# Fitting a minibinder to a viral receiver domain

A tryptophan on one of the target's helices offered a broad aromatic face, with methionines and more tryptophans nearby. That was our site, on a cyclic-phosphate processing Receiver domain-containing protein from Stanwilliamsviridae, possibly just one domain of it.

The target sequence: MRVWLDDLREAPDGWLWLTSSHAAINWLEWARMMNVHPQVWSFDHDLGGDDTSRIVVLWMCEHNFWPVECKVHSANPVGIEWLRGMIQRYAPEGTLK

The starting minibinder, 83 residues long: MRKEIIEKLSKLGKKVAEKYGIEFDEDVFREVLEELIDEKGDRVINYFQKIIEMAESGDPEDMQEYIAYMILLLEKVIERLKQ

Co-folded model of the target and the binder:
Amino acid sequence: MRVWLDDLREAPDGWLWLTSSHAAINWLEWARMMNVHPQVWSFDHDLGGDDTSRIVVLWMCEHNFWPVECKVHSANPVGIEWLRGMIQRYAPEGTLK
Amino acid sequence: MRKEIIEKLSKLGKKVAEKYGIEFDEDVFREVLEELIDEKGDRVINYFQKIIEMAESGDPEDMQEYIAYMILLLEKVIERLKQ
């Protein structure tokens, strides 16, 4: 199961498309309750308005609940550095691709 | 109310499973839903109701979200079928 978190760019074929941090966290709460881990999660940083995916990564840190693989597809260099840095430091070894 | 929720989710689950080429067994799907309600109570009922509301809303973002939630439920059914 592959998840694309992006408010503007459509998910690739066969990916689940989530468009906000709140939608992502709600989905992850239920995934955690069901003990279902996404195989791949690809993040955009900027999710429209003041919304970003930072709070989603912080949720994953807080609950120690990670996709098997994390990717970042943002065009925001500061956002890329922040997301990748947090995933590299706190997710299990090999999660960040 | 419980019966109506399960019936609506079963119809939605069949539709999503057909769209994504996922194996669907209505009896097993219903059993999974009943077990989740029995184990988790009102939080699960509220979650199921939210899925139905998103599916019925007609908002494109809600439609994307509802499909993502339905795939989670279908994944549990697939796990059961492999046992």
């Amino acid at each position: 199961m592959r998840v694309w978190l992006d408010d503007l760019r459509e998910a690739p074929d066969g990916w689940l498309w989530l468009t906000s941090s709140h939608a992502a966290i709600n989905w992850l709460e239920w995934a955690r309750m069901m003990n279902v881990h996404p195989q791949v999660w690809s993040f955009d940083h900027d999710l429209g308005g003041d919304d970003t995916s930072r709070i989603v990564v912080l949720w994953m840190c807080e609950h120690n609940f990670w996709p098997v693989e994390c990717k970042v597809h943002s065009a925001n260099p500061v956002g890329i550095e922040w997301l990748r840095g947090m995933i590299q430091r706190y997710a299990p070894e090999g999660t960040l691709k | 109310m419980r019966k109506e929720i399960i019936e609506k989710l079963s119809k939605l689950g069949k539709k999503v499973a057909e769209k994504y080429g996922i194996e669907f067994d209505e009896d097993v799907f219903r059993e999974v839903l009943e077990e989740l309600i029995d184990e988790k109570g009102d939080r699960v009922i509220n979650y199921f109701q939210k899925i139905i509301e998103m599916a019925e809303s007609g908002d494109p973002e809600d439609m994307q979200e509802y499909i993502a939630y339905m795939i989670l439920l279908l994944e549990k059914v697939i796990e059961r079928l492999k046992q």

The tryptophan was the target's W30, and the binder approached it with its third and fourth helices. Every structure here, and every gain, loss or tie, was computed rather than measured. Each variant was built on the best design so far, the incumbent, and substitutions always refer to the binder.

## 1. E61K

Against the target, the E61K variant was predicted to perform better than the incumbent, the starting design. Position 61, on helix 4, only grazed the target's T19 before and after. The charge reversal may have mattered, but the contacts did not explain the gain. K61 was carried forward.

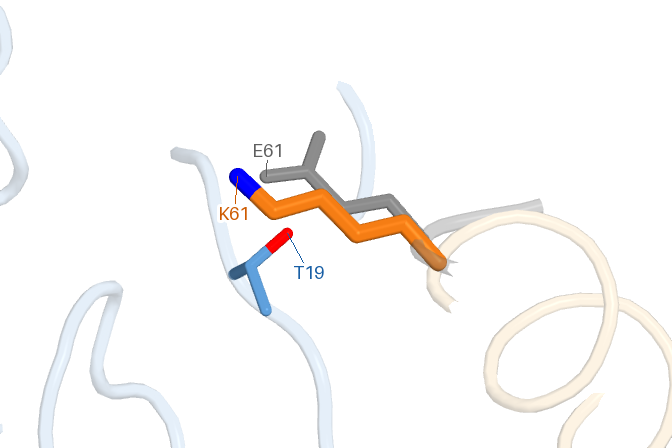
E61K beside target T19, with the old side chain gray, the new one orange and target residues blue. The close-ups each come from a single predicted structure, whose polar contacts are dashed; the discussion ignores those that don't recur across predictions.

## 2. Q64F

What Q64F did to predicted binding was leave it about as it was. Glutamine and phenylalanine both rested against W17 on a target strand, so an aromatic partner apparently offered that tryptophan little extra. The incumbent stayed.

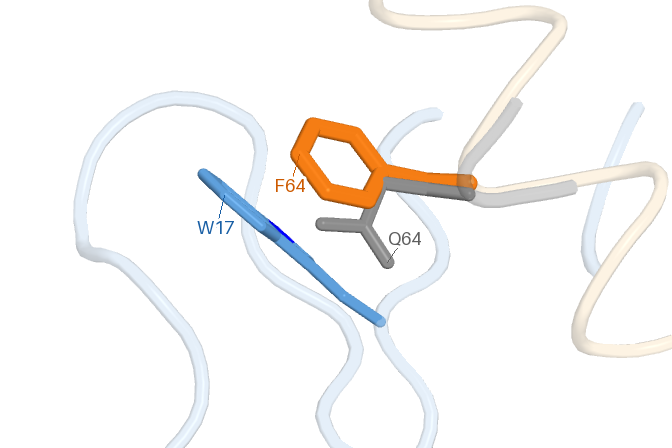
Q64F next to target W17.

## 3. Y47F and Q64N

The binder with Y47F and Q64N was predicted to outbind the incumbent by a wide margin. On helix 3, position 47 lost its hydroxyl but stayed against target W30, while the shorter amide at 64 still met target W17. Elsewhere, binder R43 reached W30 and binder V44 left target M33. The interface may have settled differently, but neither substitution could be credited alone. Both were kept.

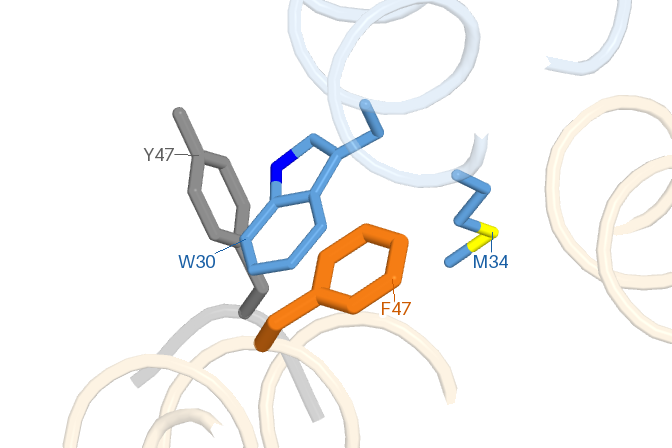
Y47F with target W30 and M34.

## 4. L72V

The L72V variant performed better than the incumbent in the predictions. This helix 4 position sat in a hydrophobic hollow among the target's W27, W30, M34 and V36. Valine retained those neighbors, gave up target A31 and picked up target M1, while binder K40 gained a hydrogen bond to the backbone of target M33. Perhaps the smaller side chain let the surfaces sit closer. V72 joined the incumbent.

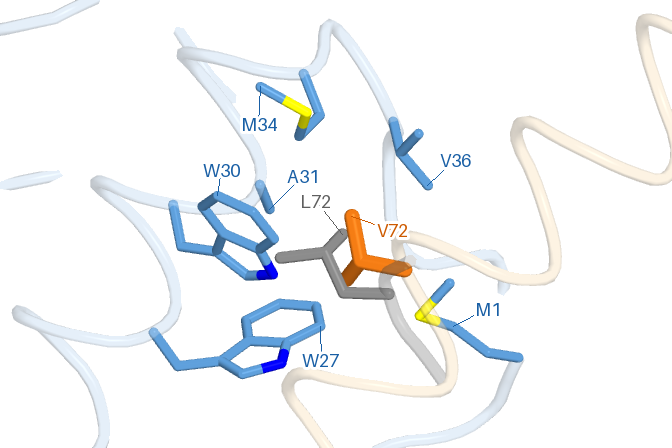
L72V among target M1, W27, W30, A31, M34 and V36.

## 5. R43K

R43K left modelled binding essentially unchanged. Either long, positive side chain could lie along target M33 from helix 3. Binder K40 lost its hydrogen bond without evident cost, and R43 stayed.

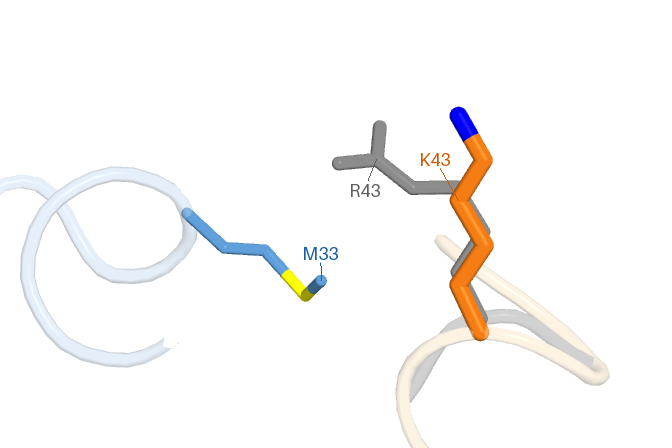
R43K alongside target M33.

## 6. K40I

The binder with K40I matched the incumbent in predicted binding. Isoleucine, on helix 2, still touched target M33 but lost both the contact with target M34 and the hydrogen bond to M33's backbone. That bond again looked dispensable. K40 remained.

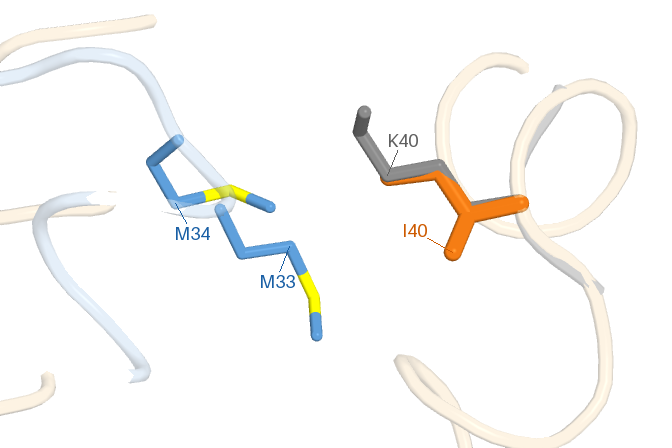
K40I near target M33 and M34.

## 7. K40Y and Y69L

The variant with K40Y and Y69L was predicted to perform on par with the incumbent. Tyrosine at 40 reproduced the lysine's contacts. On helix 4, leucine at 69 gave up hydrogen bonds to the backbone of target N26 and W27, yet still nestled against W27 and W30, and binder E65 gained a bond to N26. Hydrophobic contact may have been enough at 69. Neither substitution was kept.

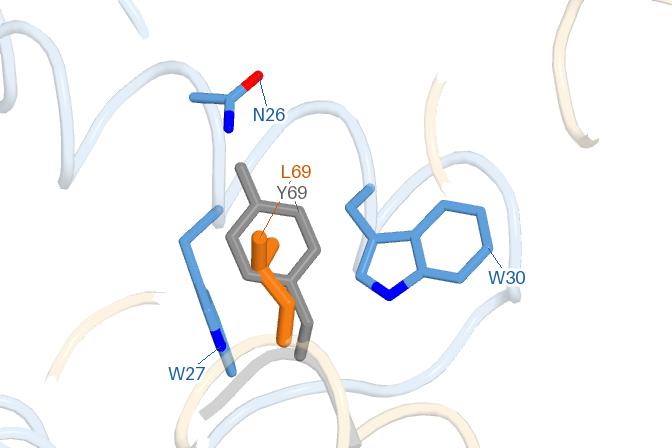
Y69L with target N26, W27 and W30.

## 8. K61R, A68G and I71S

Together, K61R, A68G and I71S sharply weakened predicted binding. Arginine merely brushed target T19, as lysine had. Glycine at 68 kept the backbone hydrogen bond to target W27, but both it and serine at 71 lost contact with target L16. Uncovering that leucine, or loosening helix 4 with a glycine, were plausible causes, though not separable. All three were discarded.

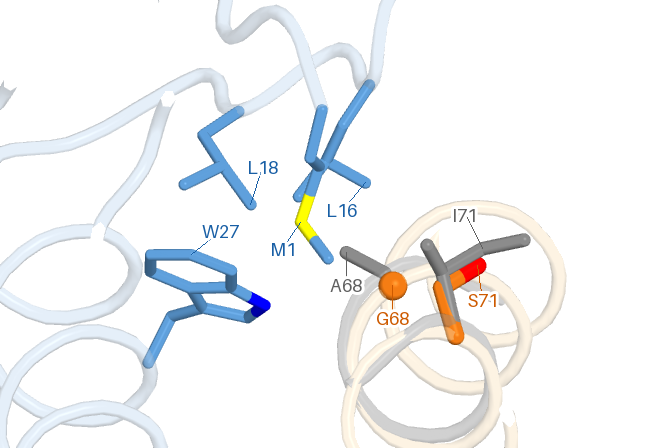
A68G and I71S facing target M1, L16, L18 and W27.

## 9. I71V and L73H

The binder with I71V and L73H was predicted to underperform the incumbent severely. Valine still reached target M1 and L16, and histidine still met target W30, but binder K40 and F47 lost contacts around target M33 and M34. A polar ring may have suited this greasy surface poorly, although L73H was not tested alone. The incumbent stood.

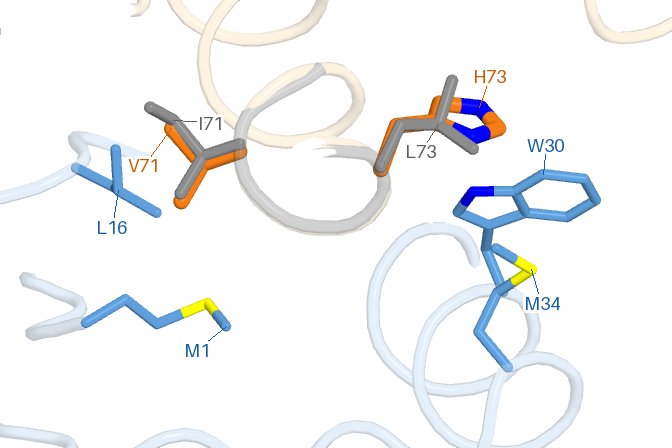
I71V and L73H with target M1, L16, W30 and M34.

## 10. N64E, E65H and L73P

The variant with N64E, E65H and L73P performed worse than the incumbent in the calculations. Glutamate stayed against target W17. Histidine at 65 drew closer to target L18 and A23 and hydrogen-bonded to target T19, while proline still touched target W30. Any benefit from the new bonds was apparently outweighed, perhaps by proline straining helix 4 or by the charge moving from 65 to 64. None was retained.

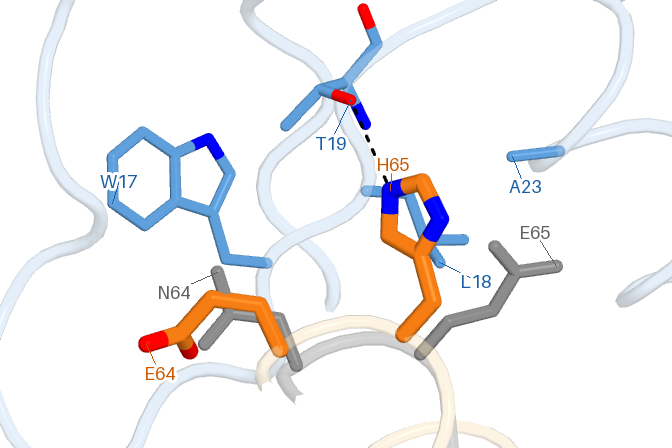
E65H and N64E near target W17, L18, T19 and A23.

## 11. F47Y, F48Y and Y69L

What F47Y, F48Y and Y69L did to predicted binding was strengthen it. The restored tyrosine at 47 hydrogen-bonded to the side chain and backbone of target N26, and binder K50 and E65 also bonded to that asparagine. Y48, like the phenylalanine before it, touched target W30. L69 again shed the tyrosine's backbone-directed bonds while staying against target W27 and W30.

Recall that Y47 had been removed in an earlier improvement. Its value may have depended on its neighbors, with leucine at 69 possibly leaving room to reach N26. No substitution was isolated, and all three were carried forward.

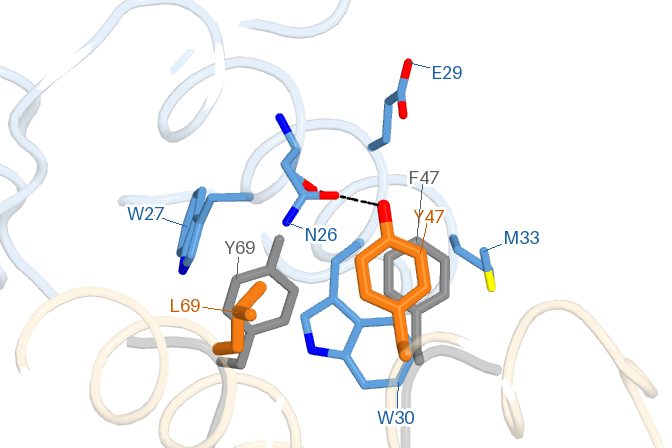
F47Y and Y69L around target N26, W27, E29, W30 and M33.

## 12. Y20F and I71P

The binder with Y20F and I71P was computed to match the incumbent. On helix 1, phenylalanine kept the contacts with target G14 and L16. Proline at 71 still covered target M1 and L16, though binder A68 slipped off L16. Proline usually disrupts helices, so this tolerance was surprising, and its nonpolar ring may have helped. The incumbent was unchanged.

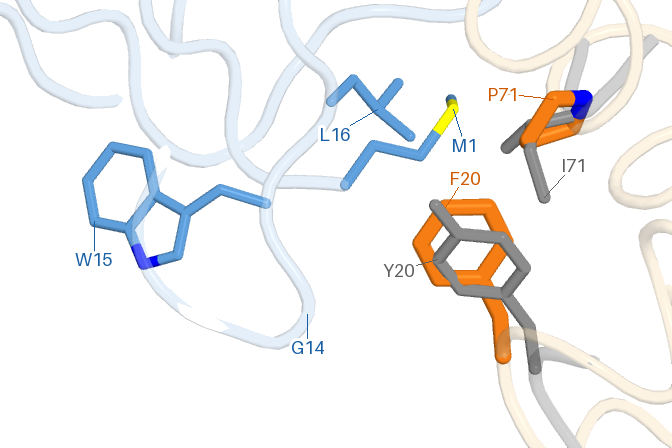
Y20F and I71P with target M1, G14, W15 and L16.

## 13. N64S

Against the target, the N64S variant was predicted to perform on par with the incumbent. Serine stayed beside target W17 and added a hydrogen bond to its backbone. That bond perhaps only replaced one to water. N64 stayed.

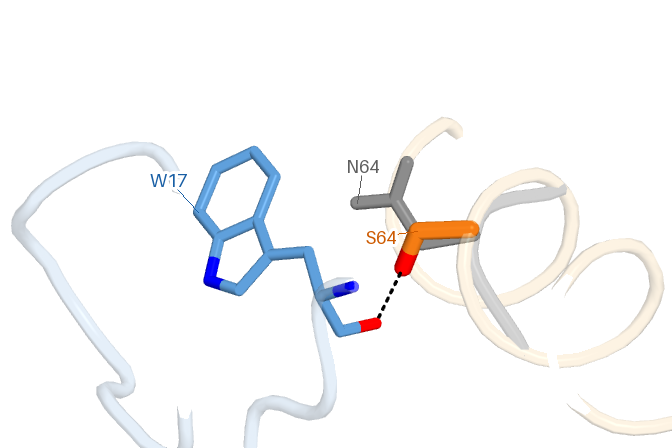
N64S beside target W17.

## 14. Y20F

On its own, Y20F left predicted binding about where it was. Either ring lay against target G14 and L16, so the hydroxyl seemed unnecessary. This also suggested that I71P had been roughly neutral in the earlier pair. Y20 was retained.

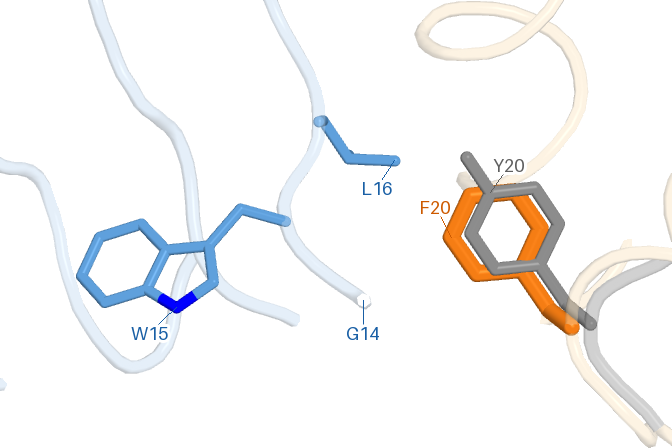
Y20F near target G14, W15 and L16.

## 15. L69I

The binder with L69I was predicted to underperform the incumbent. Isoleucine still touched target W30 but lost the contact with target W27 and the backbone hydrogen bond to W30. Binder K40 and R43 also lost contacts with target M33. Leucine and tyrosine both branch farther from the backbone, so isoleucine's early branch probably fitted these tryptophans less well. L69 stayed.

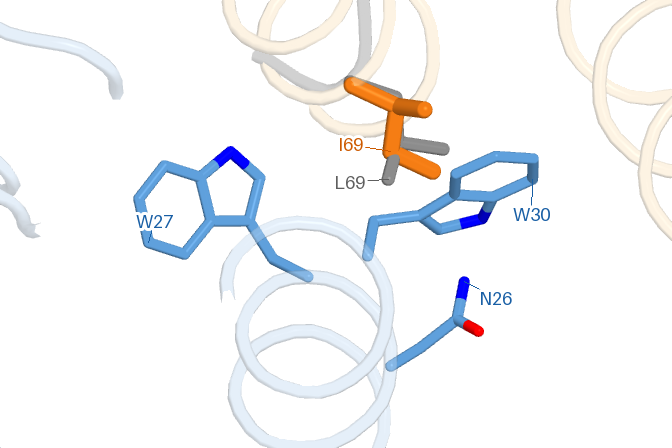
L69I with target N26, W27 and W30.

## 16. Q49K

The Q49K variant performed on par with the incumbent in the predictions. Neither side chain at this helix 3 position made lasting contact with the target, which probably explained the tie. It was not kept.

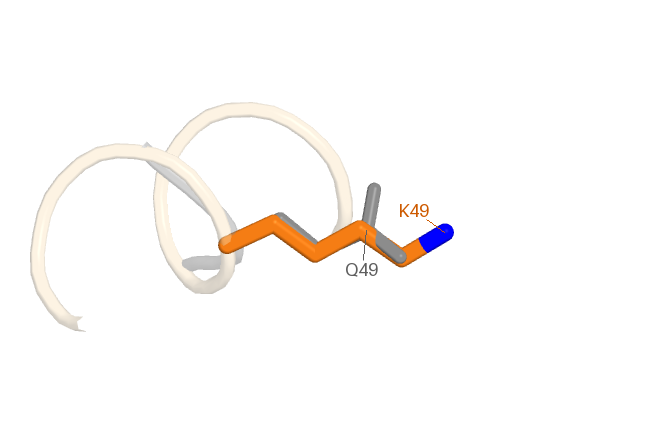
Q49K, with no target residue close enough to be drawn.

## What the target wanted

The best design overall was variant 11, with a confidently modelled interface and far better predicted binding than the start. It carried F48Y, E61K, Q64N, Y69L and L72V, with position 47 back at tyrosine.

Its sequence: MRKEIIEKLSKLGKKVAEKYGIEFDEDVFREVLEELIDEKGDRVINYYQKIIEMAESGDPKDMNEYIALMIVLLEKVIERLKQ

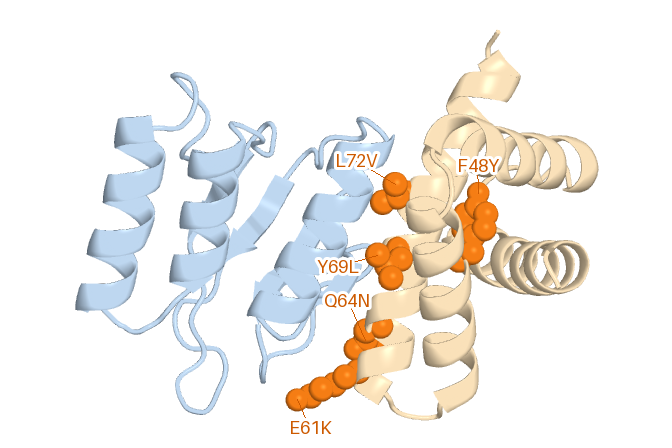
The final complex, with the target pale blue, the binder pale orange and side chains that differ from the start as orange spheres.

The predictions favored a close hydrophobic fit around the target's W27, W30 and M34. On the binder, that meant valine rather than leucine at 72, leucine rather than isoleucine at 69, and aromatic rings at 47 and 48. Binder A68, I71 and Y20 covered target L16. At the polar edge, the favored design bonded to target N26 through Y47, K50 and E65, and lysine beat glutamate at 61. Binder positions 40, 43, 49 and 64 tolerated some variety.

The predictions argued against isoleucine at 69 and, less certainly because they came in combinations, against glycine at 68 with serine at 71, and histidine or proline at 73. Extra hydrogen bonds alone did not ensure a predicted gain, whereas the shape of the side chains meeting the tryptophans appeared to matter.